Student: An asparagine on one of the target's helices hydrogen-bonds to the backbone of this nanobody's CDR3. The target is a COQ9 C-terminal domain-containing protein from Alphaproteobacteria.

Target sequence: MKKKNNSLLYKKRLAILDLCKKIVVKNGWNQNTFKLIAYHSNLSINQINVLFPRGYEDLLKFALDQINFKLENNFKKNSLIRQPLHKRIRTILISKINLMEKNKFFYKKTFFHLFLPKNSRLFLKKLYESVDLMWFIAGDRSTDFNFYSKRMILSGIYVRVLLCYFNNDDFSKVEQVLDESLNAVSKIPKYKEKFEIFKQNIPNFFKIIKSF

Starting nanobody: QVQLQESGGGLVQAGGSLTLSCAVSGLILTVFLVGWFRQAPGKEREFVAAIELWEGDTYYTDSVKGRFTISRDNAKNTVFLQMNSLKPEDTAVYYCAAATRFSYKELGRRSLYNYWGQGTQVTVSS

The two are predicted to dock like this:
């Protein structure tokens, strides 16, 4: 998606997102979100709907996309390739957590909204997009895993880290969970034979991941 | 892994201005927050200002608000502290510090910062 083709429209969407962060912390994500945004702004509901045609789901997606946009832009200017893969992933995940810290309760409400069963398709889609971007930023050229195994493994790490982060005020616990998870992944060559046997016995698993 | 080098200190008359620089090198993508601390003779090192490097948000201790401005140059990986309306009580060794994590509650705490520079002397004469 082109991020800067209409800078005025993009600025308007960002302004709505900033207001939304306060509203969601107080009221959560629901069908009244746009009414509350309109009440606290100089915009009509129609103007908000032009900016976010699918309702608050579009705004929620936009909020998550801003974090990924910032990650991609910052790491485009600099290379992580000189570091070992686990350190690259560590840096990317900590940076993503750092970006959320200023608005932690907003992101907590947002991710827990996505965890609701009715939102499972959207959650899995956004999870895949985030993980795919993290692998892209990391620049992984390793042949240790196939395409889907890498995304499944990092998806597990990311969710575990997010849950730890949203349930703890102590950032050192987040770092501990991340480092333990990355250490377990570094041992994957020892378990590669067992994982290959597992893959052979569930061929539909990858079809299910792609359908999200 | 991260190295910090301060520069720009010196002697200045009260009411004057001075700009401190902090060059950040090494694993600079791991750095999320850069701050300035100062230590006057016989006193503990205290927080002055910080800048969050990704979104550019700035934070100041109350005694320097309106007089000091922290900023950055993304192209050179350099953080600046512009000090205006200097007072004799601003006399201290100024230290640049860097953190790999952001904590809104701990911005002014030394324990948040992983890397420290050697310091640069600022002396404000009456």
């Amino acid at each position: 998606m082109k991020k800067k083709n209409n800078s005025l429209l993009y600025k308007k969407r960002l302004a709505i997102l900033d207001l939304c962060k306060k509203i969601v912390v107080k009221n959560g994500w629901n069908q009244n979100t746009f009414k509350l945004i309109a009440y606290h702004s100089n915009l009509s509901i129609n103007q908000i709907n032009v900016l976010f045609p699918r309702g608050y789901e579009d705004l929620l997606k936009f909020a998550l996309d801003q974090i990924n946009f910032k990650l991609e832009n910052n790491f485009k200017k600099n290379s992580l390739i000189r570091q070992p893969l686990h350190k690259r992933i560590r840096t990317i995940l900590i940076s993503k957590i750092n970006l959320m810290e200023k608005n932690k309760f907003f992101y907590k409400k947002t991710f827990f909204h996505l965890f609701l069963p009715k939102n499972s398709r959207l959650f899995l889609k956004k999870l895949y997009e985030s993980v795919d971007l993290m692998w892209f930023i990391a620049g992984d050229r390793s042949t240790d895993f196939n395409f889907y195994s890498k995304r499944m493994i990092l998806s597990g790490i990311y969710v575990r880290v997010l849950l730890c982060y949203f349930n703890n005020d102590d950032f050192s616990k987040v770092e501990q969970v991340l480092d333990e998870s990355l250490n377990a992944v570094s041992k994957i060559p020892k378990y590669k034979e067992k994982f290959e046997i597992f893959k052979q016995n569930i061929p539909n698993f990858f079809k299910i991941i792609k359908s999200f | 892994q991260v190295q910090l080098q301060e520069s720009g200190g010196g002697l200045v008359q009260a009411g004057g201005s001075l700009t401190l620089s902090c060059a950040v090198s090494g694993l600079i993508l791991t750095v999320f927050l850069v701050g300035w601390f100062r230590q006057a003779p016989g006193k503990e090192r205290e927080f002055v200002a910080a800048i969050e490097l990704w979104e550019g948000d700035t934070y100041y201790t109350d005694s320097v608000k309106g007089r000091f401005t922290i900023s950055r140059d993304n192209a050179k990986n350099t953080v600046f502290l512009q000090m205006n309306s200097l007072k004799p009580e601003d006399t201290a060794v100024y230290y640049c510090a860097a953190a790999t994590r952001f904590s809104y509650k701990e911005l002014g705490r030394r324990s948040l910062y992983n890397y420290w520079g050697q310091g640069t002397q600022v002396t404000v004469s009456s």

Tutor: That is target N98, with each chain numbered sequentially. Beside it, binder W54 lies against a largely hydrophobic patch including target L71, F75 and L99. All structures and binding outcomes here are computed, not measured.

Student: Is L29->I/F32->L/D57->Q in the binder bad news for binding?

Tutor: Yes, predicted binding suffers. Originally, L29 rests on target F75, S79 and L80, F32 on target N98 and L99, and D57 forms a salt bridge with target K102. Glutamine lacks that charge, but the variant has no reliable pose to assign blame from.

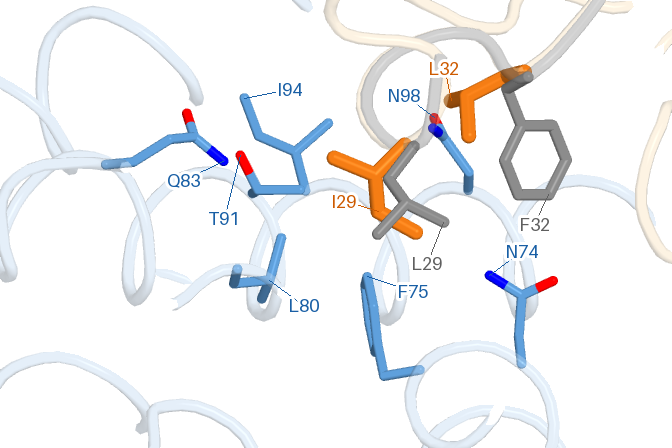
L29->I/F32->L laid onto the starting pose near target F75, L80 and N98, with old side chains gray, new ones orange and target residues blue. Here and below, any dashes link polar atoms that lie close in one sampled model; a bond that most other predictions lack is treated as absent in the text.

Student: Could T30->A/T100->I/Y104->L give a tighter hold?

Tutor: Yes, the modelled hold is tighter, and this becomes the current lead. Binder position 30 still only grazes target T91, and I100 keeps the backbone hydrogen bond to target N98. Where Y104 brushed target E101, L104 packs against it and adds a backbone hydrogen bond. Binder R101 and K105 also reach target E175 and D169, respectively. CDR3 may sit more snugly, though no single mutation can take credit.

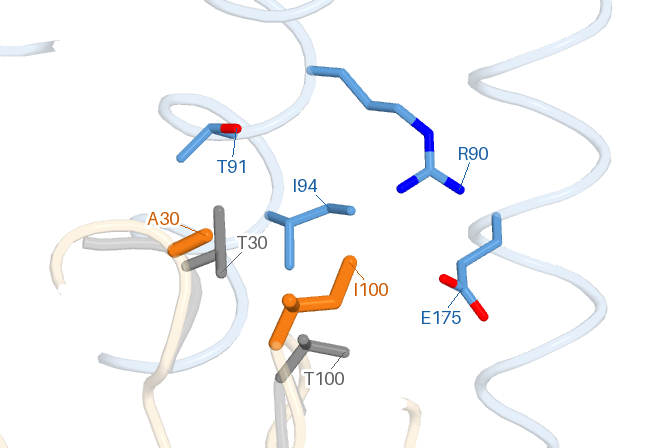
T100->I/T30->A near target R90, T91 and I94.

Student: How does L27->Y/F32->L/I100->L compare with the current lead?

Tutor: Its predicted affinity falls far short. In the lead, L27 skims target Q83, while F32 and the I100 backbone meet target N98. Reshaping both neighbors of that asparagine may be costly, but no dependable pose emerges.

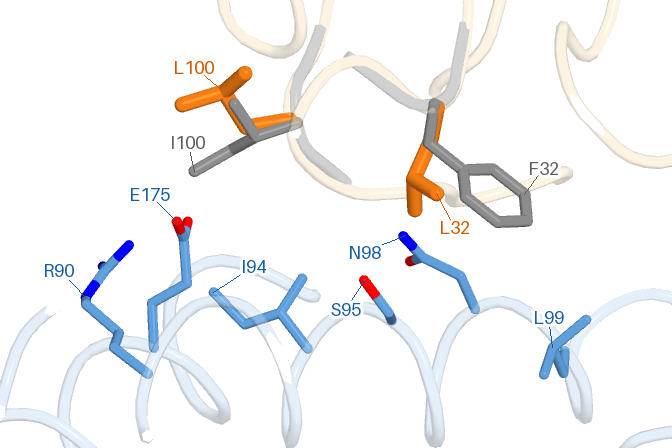
F32->L/I100->L laid onto the lead's pose near target I94, N98 and L99.

Student: Does L29->P/F102->Y/N114->D hurt binding?

Tutor: No, predicted binding rises sharply, making this the current lead. Binder position 29 moves from target S79 to F75, whose ring suits proline's nonpolar surface. Y102 keeps phenylalanine's backbone bond to target N98 and its packing on target N98, E101 and K102. Position 114 has no lasting contact either way, and binder E55 loses a salt bridge to target K102. Proline may stiffen CDR1, but these contacts hardly explain so large a gain.

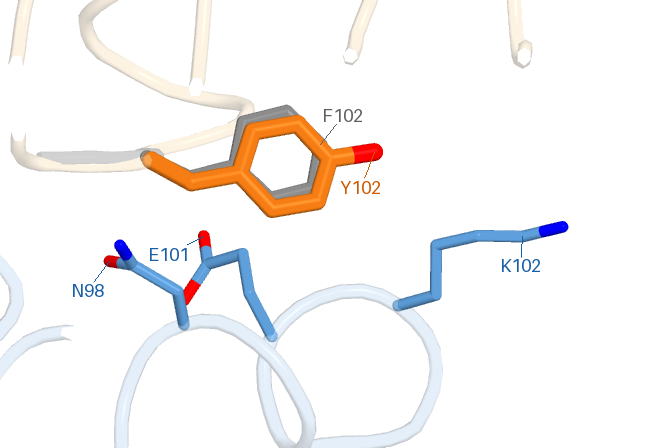
F102->Y beside target N98, E101 and K102.

Student: Could E52->N strengthen the grip?

Tutor: Yes, the computed grip is much stronger, so this is now the current lead. Neither residue touches the target steadily. Elsewhere, binder E55 regains its salt bridge to target K102 while losing packing on target K70, L27 gains target L80, and R101 nears the like-charged target R90. The effect looks indirect: removing a negative charge near binder E55 and D57 may let CDR2 settle.

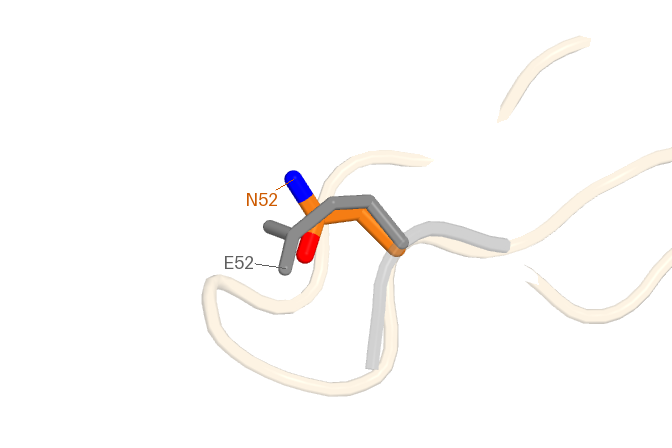
E52->N, with no target residue close enough to draw.

Student: Where does F32->L alone stand against the current lead?

Tutor: It falls short in predicted affinity. Phenylalanine spans target N98 and L99, whereas leucine reaches only N98. Binder L27 and P29 also lose their packing, though A30 picks up target F75. The broad ring probably both covers the target leucine and positions CDR1.

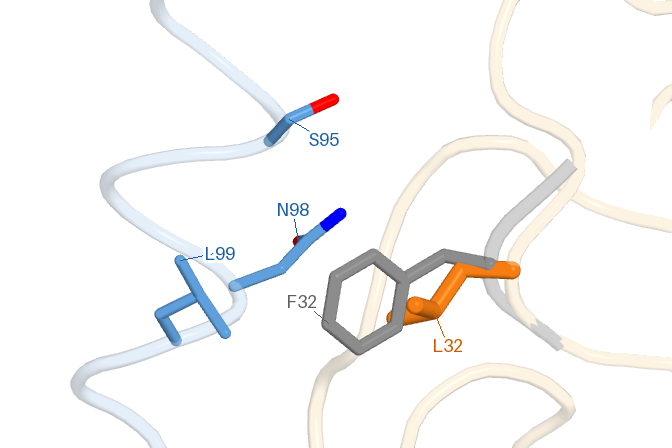
F32->L beside target S95, N98 and L99.

Student: Is D57->S/Y102->V/E106->D bad news?

Tutor: Yes, predicted binding suffers badly. In the lead, D57 and Y102 both meet target K102, and E106 hydrogen-bonds to the backbone of target F171. Losing a charge and a ring around that lysine could matter, but the variant's placement is too uncertain to tell.

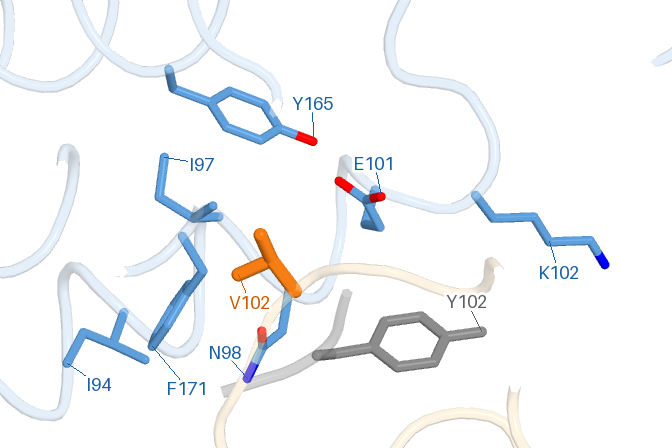
Y102->V near target N98, E101 and K102.

Student: Might L27->S/I100->V/R101->P tighten the hold?

Tutor: No, a far looser hold is expected, with no trustworthy pose. The lead's L27 packs on target L80 and Q83, and I100 on target I94. Its R101 lies against target F171 and forms a salt bridge with target E175. Smaller side chains offer less packing surface, and proline removes the charge and constrains the backbone; any of these could contribute.

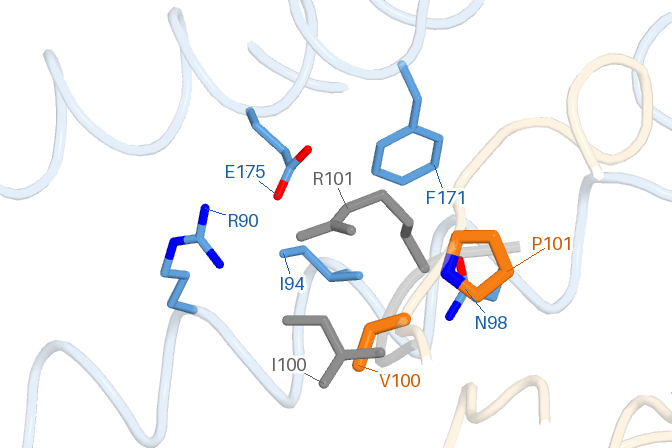
R101->P/I100->V laid onto the lead's pose near target I94, F171 and E175.

Student: How does Y102->N measure up?

Tutor: Its modelled affinity is below the lead's. Asparagine keeps the backbone bond to target N98 and adds a hydrogen bond to that residue's backbone, but no longer packs on target K102. Binder E55 loses its bridge to that lysine, and L27 loses target L80. The added polar contact apparently cannot replace a ring lying along lysine's hydrocarbon stem.

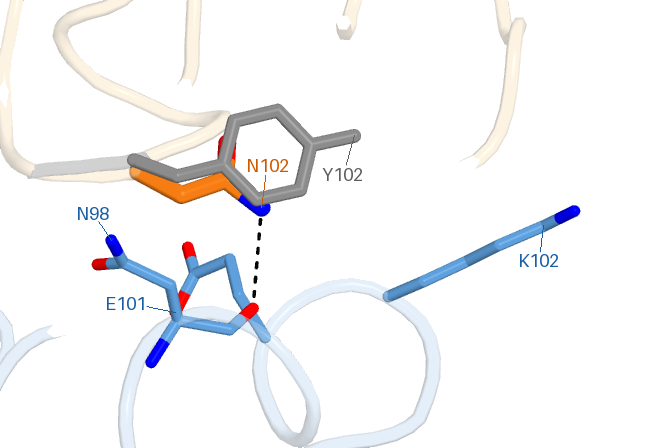
Y102->N beside target N98, E101 and K102.

Student: Does P29->R/F32->G/Y102->F harm binding?

Tutor: Yes, predicted binding drops steeply. R29 keeps target F75 and adds a backbone hydrogen bond to target N74, but G32 loses target L99 and scarcely reaches N98. F102 misses target K102 here, although it touches it in the starting design. Stripping the ring from position 32 is a plausible cause, but it is not isolated.

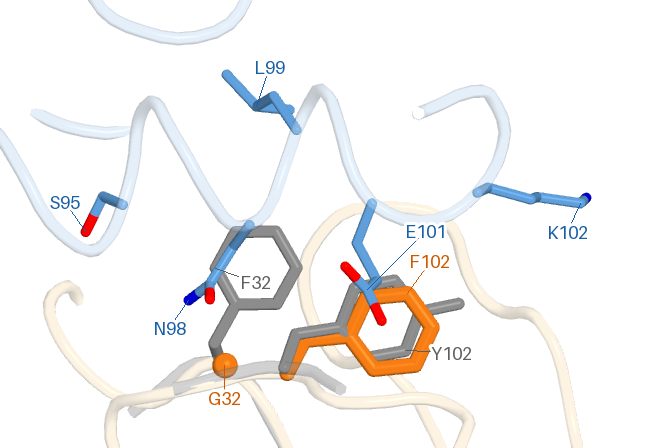
Y102->F/F32->G near target N98, L99 and K102.

Student: Could L27->Y improve the hold?

Tutor: No, the predicted hold stays similar, and the lead is kept. Tyrosine packs on target L80 and Q83 just as leucine does, suggesting room for either bulky side chain. Binder E55 loses its bridge to target K102, so that pairing seems dispensable.

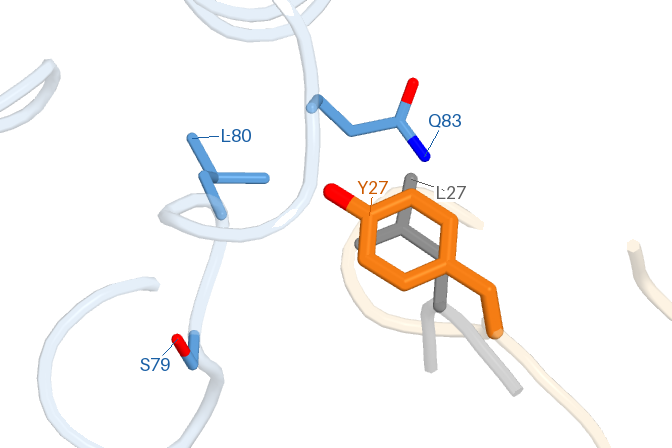
L27->Y beside target S79, L80 and Q83.

Student: How does K105->S compare?

Tutor: It closely matches the lead in computed affinity and is not carried forward. Lysine packs on target D169 and forms a salt bridge with it, while serine only brushes target D169 and E101. Such a bridge may earn little because water competes for both charges.

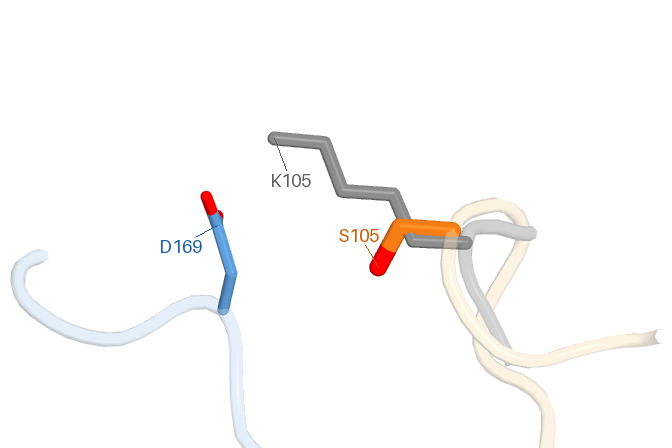
K105->S beside target D169.

Student: Is F32->L/I100->T/L104->H trouble for binding?

Tutor: Yes, predicted binding is far weaker. In the lead, F32 covers target N98 and L99, I100 rests on target I94, and L104 on target E101. Leucine at 32 is already unfavorable alone, and the more polar threonine and histidine may add to that, though no credible pose shows how.

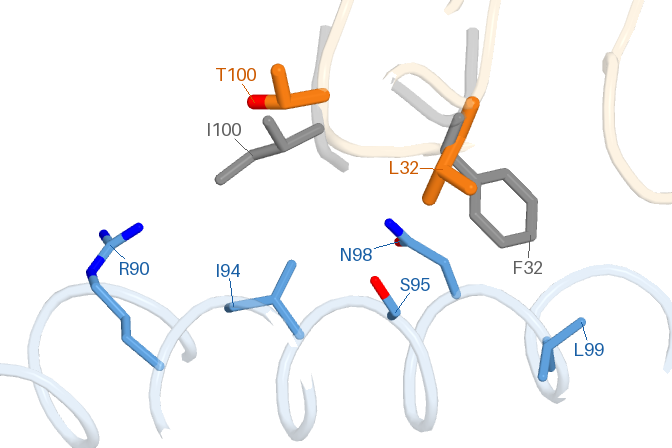
F32->L/I100->T near target I94, N98 and L99.

Student: Could L27->P/Y102->R/S103->G make the grip firmer?

Tutor: No, the modelled grip is much looser, and the pose is unresolved. The lead's L27 meets target L80 and Q83, Y102 meets target N98, E101 and K102, and S103 meets target F171. Arginine might repel that lysine, while proline and glycine could disturb their loops.

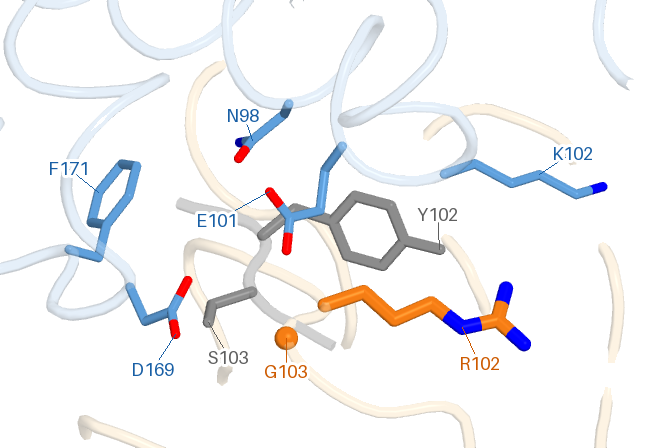
Y102->R/S103->G near target N98, K102 and F171.

Student: How does I100->T/Y102->L/E106->R fare against the current lead?

Tutor: Its predicted affinity falls short. R106 turns a like-charge encounter with target D170 into a salt bridge, but gives up the hydrogen bond to target F171. T100 loses target I94, and L102 loses target K102, though both keep their backbone bonds to target N98. The better charge match apparently fails to offset the losses.

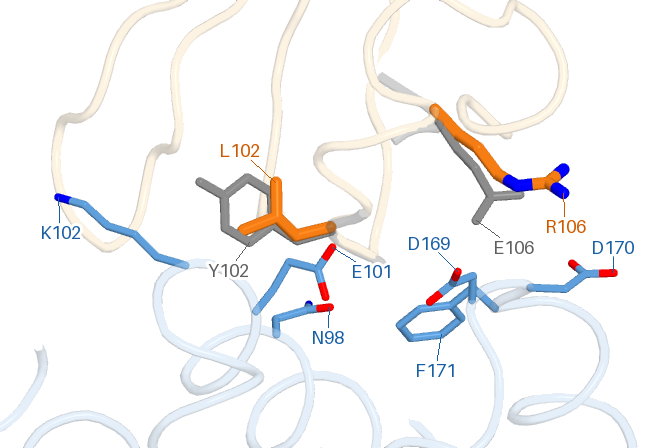
Y102->L/E106->R near target N98, K102 and D170.

Student: Which design is best overall?

Tutor: The lead carrying L29->P/T30->A/E52->N/T100->I/F102->Y/Y104->L/N114->D. Its predicted binding is far better than the start's, and its interface is confidently modelled.

Final nanobody: QVQLQESGGGLVQAGGSLTLSCAVSGLIPAVFLVGWFRQAPGKEREFVAAINLWEGDTYYTDSVKGRFTISRDNAKNTVFLQMNSLKPEDTAVYYCAAAIRYSLKELGRRSLYDYWGQGTQVTVSS

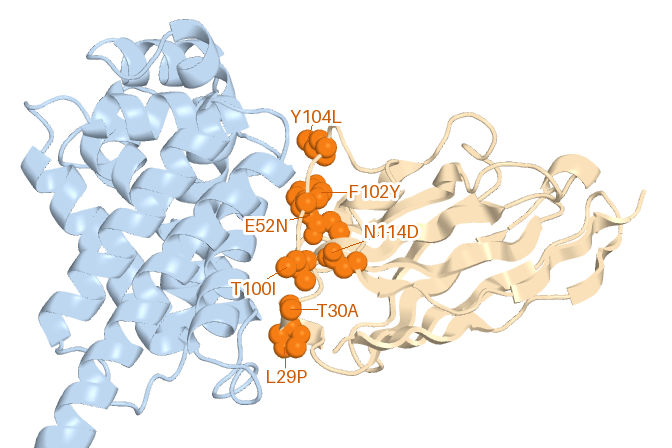
The final complex, with the target pale blue, the binder pale orange and side chains differing from the start as orange spheres.

Student: So what does this target want from a binder?

Tutor: The predictions favor close packing around target N98, with backbone hydrogen bonds from binder positions 100 and 102. They favor phenylalanine at 32, reaching target L99, and tyrosine at 102, along target E101 and K102. Neutral asparagine is preferred to glutamate at 52, even without direct contact, and position 27 accepts leucine or tyrosine.

The best model also places binder P29 on target F75, I100 on target I94, L104 on target E101 and W54 on the hydrophobic patch. Binder E55 and D57 face target lysines, and R101 pairs with target E175. None of these is tested alone, so their individual worth is less certain.

The predictions argue against shrinking the rings at 32 and 102, and against trading packing for an extra hydrogen bond or salt bridge.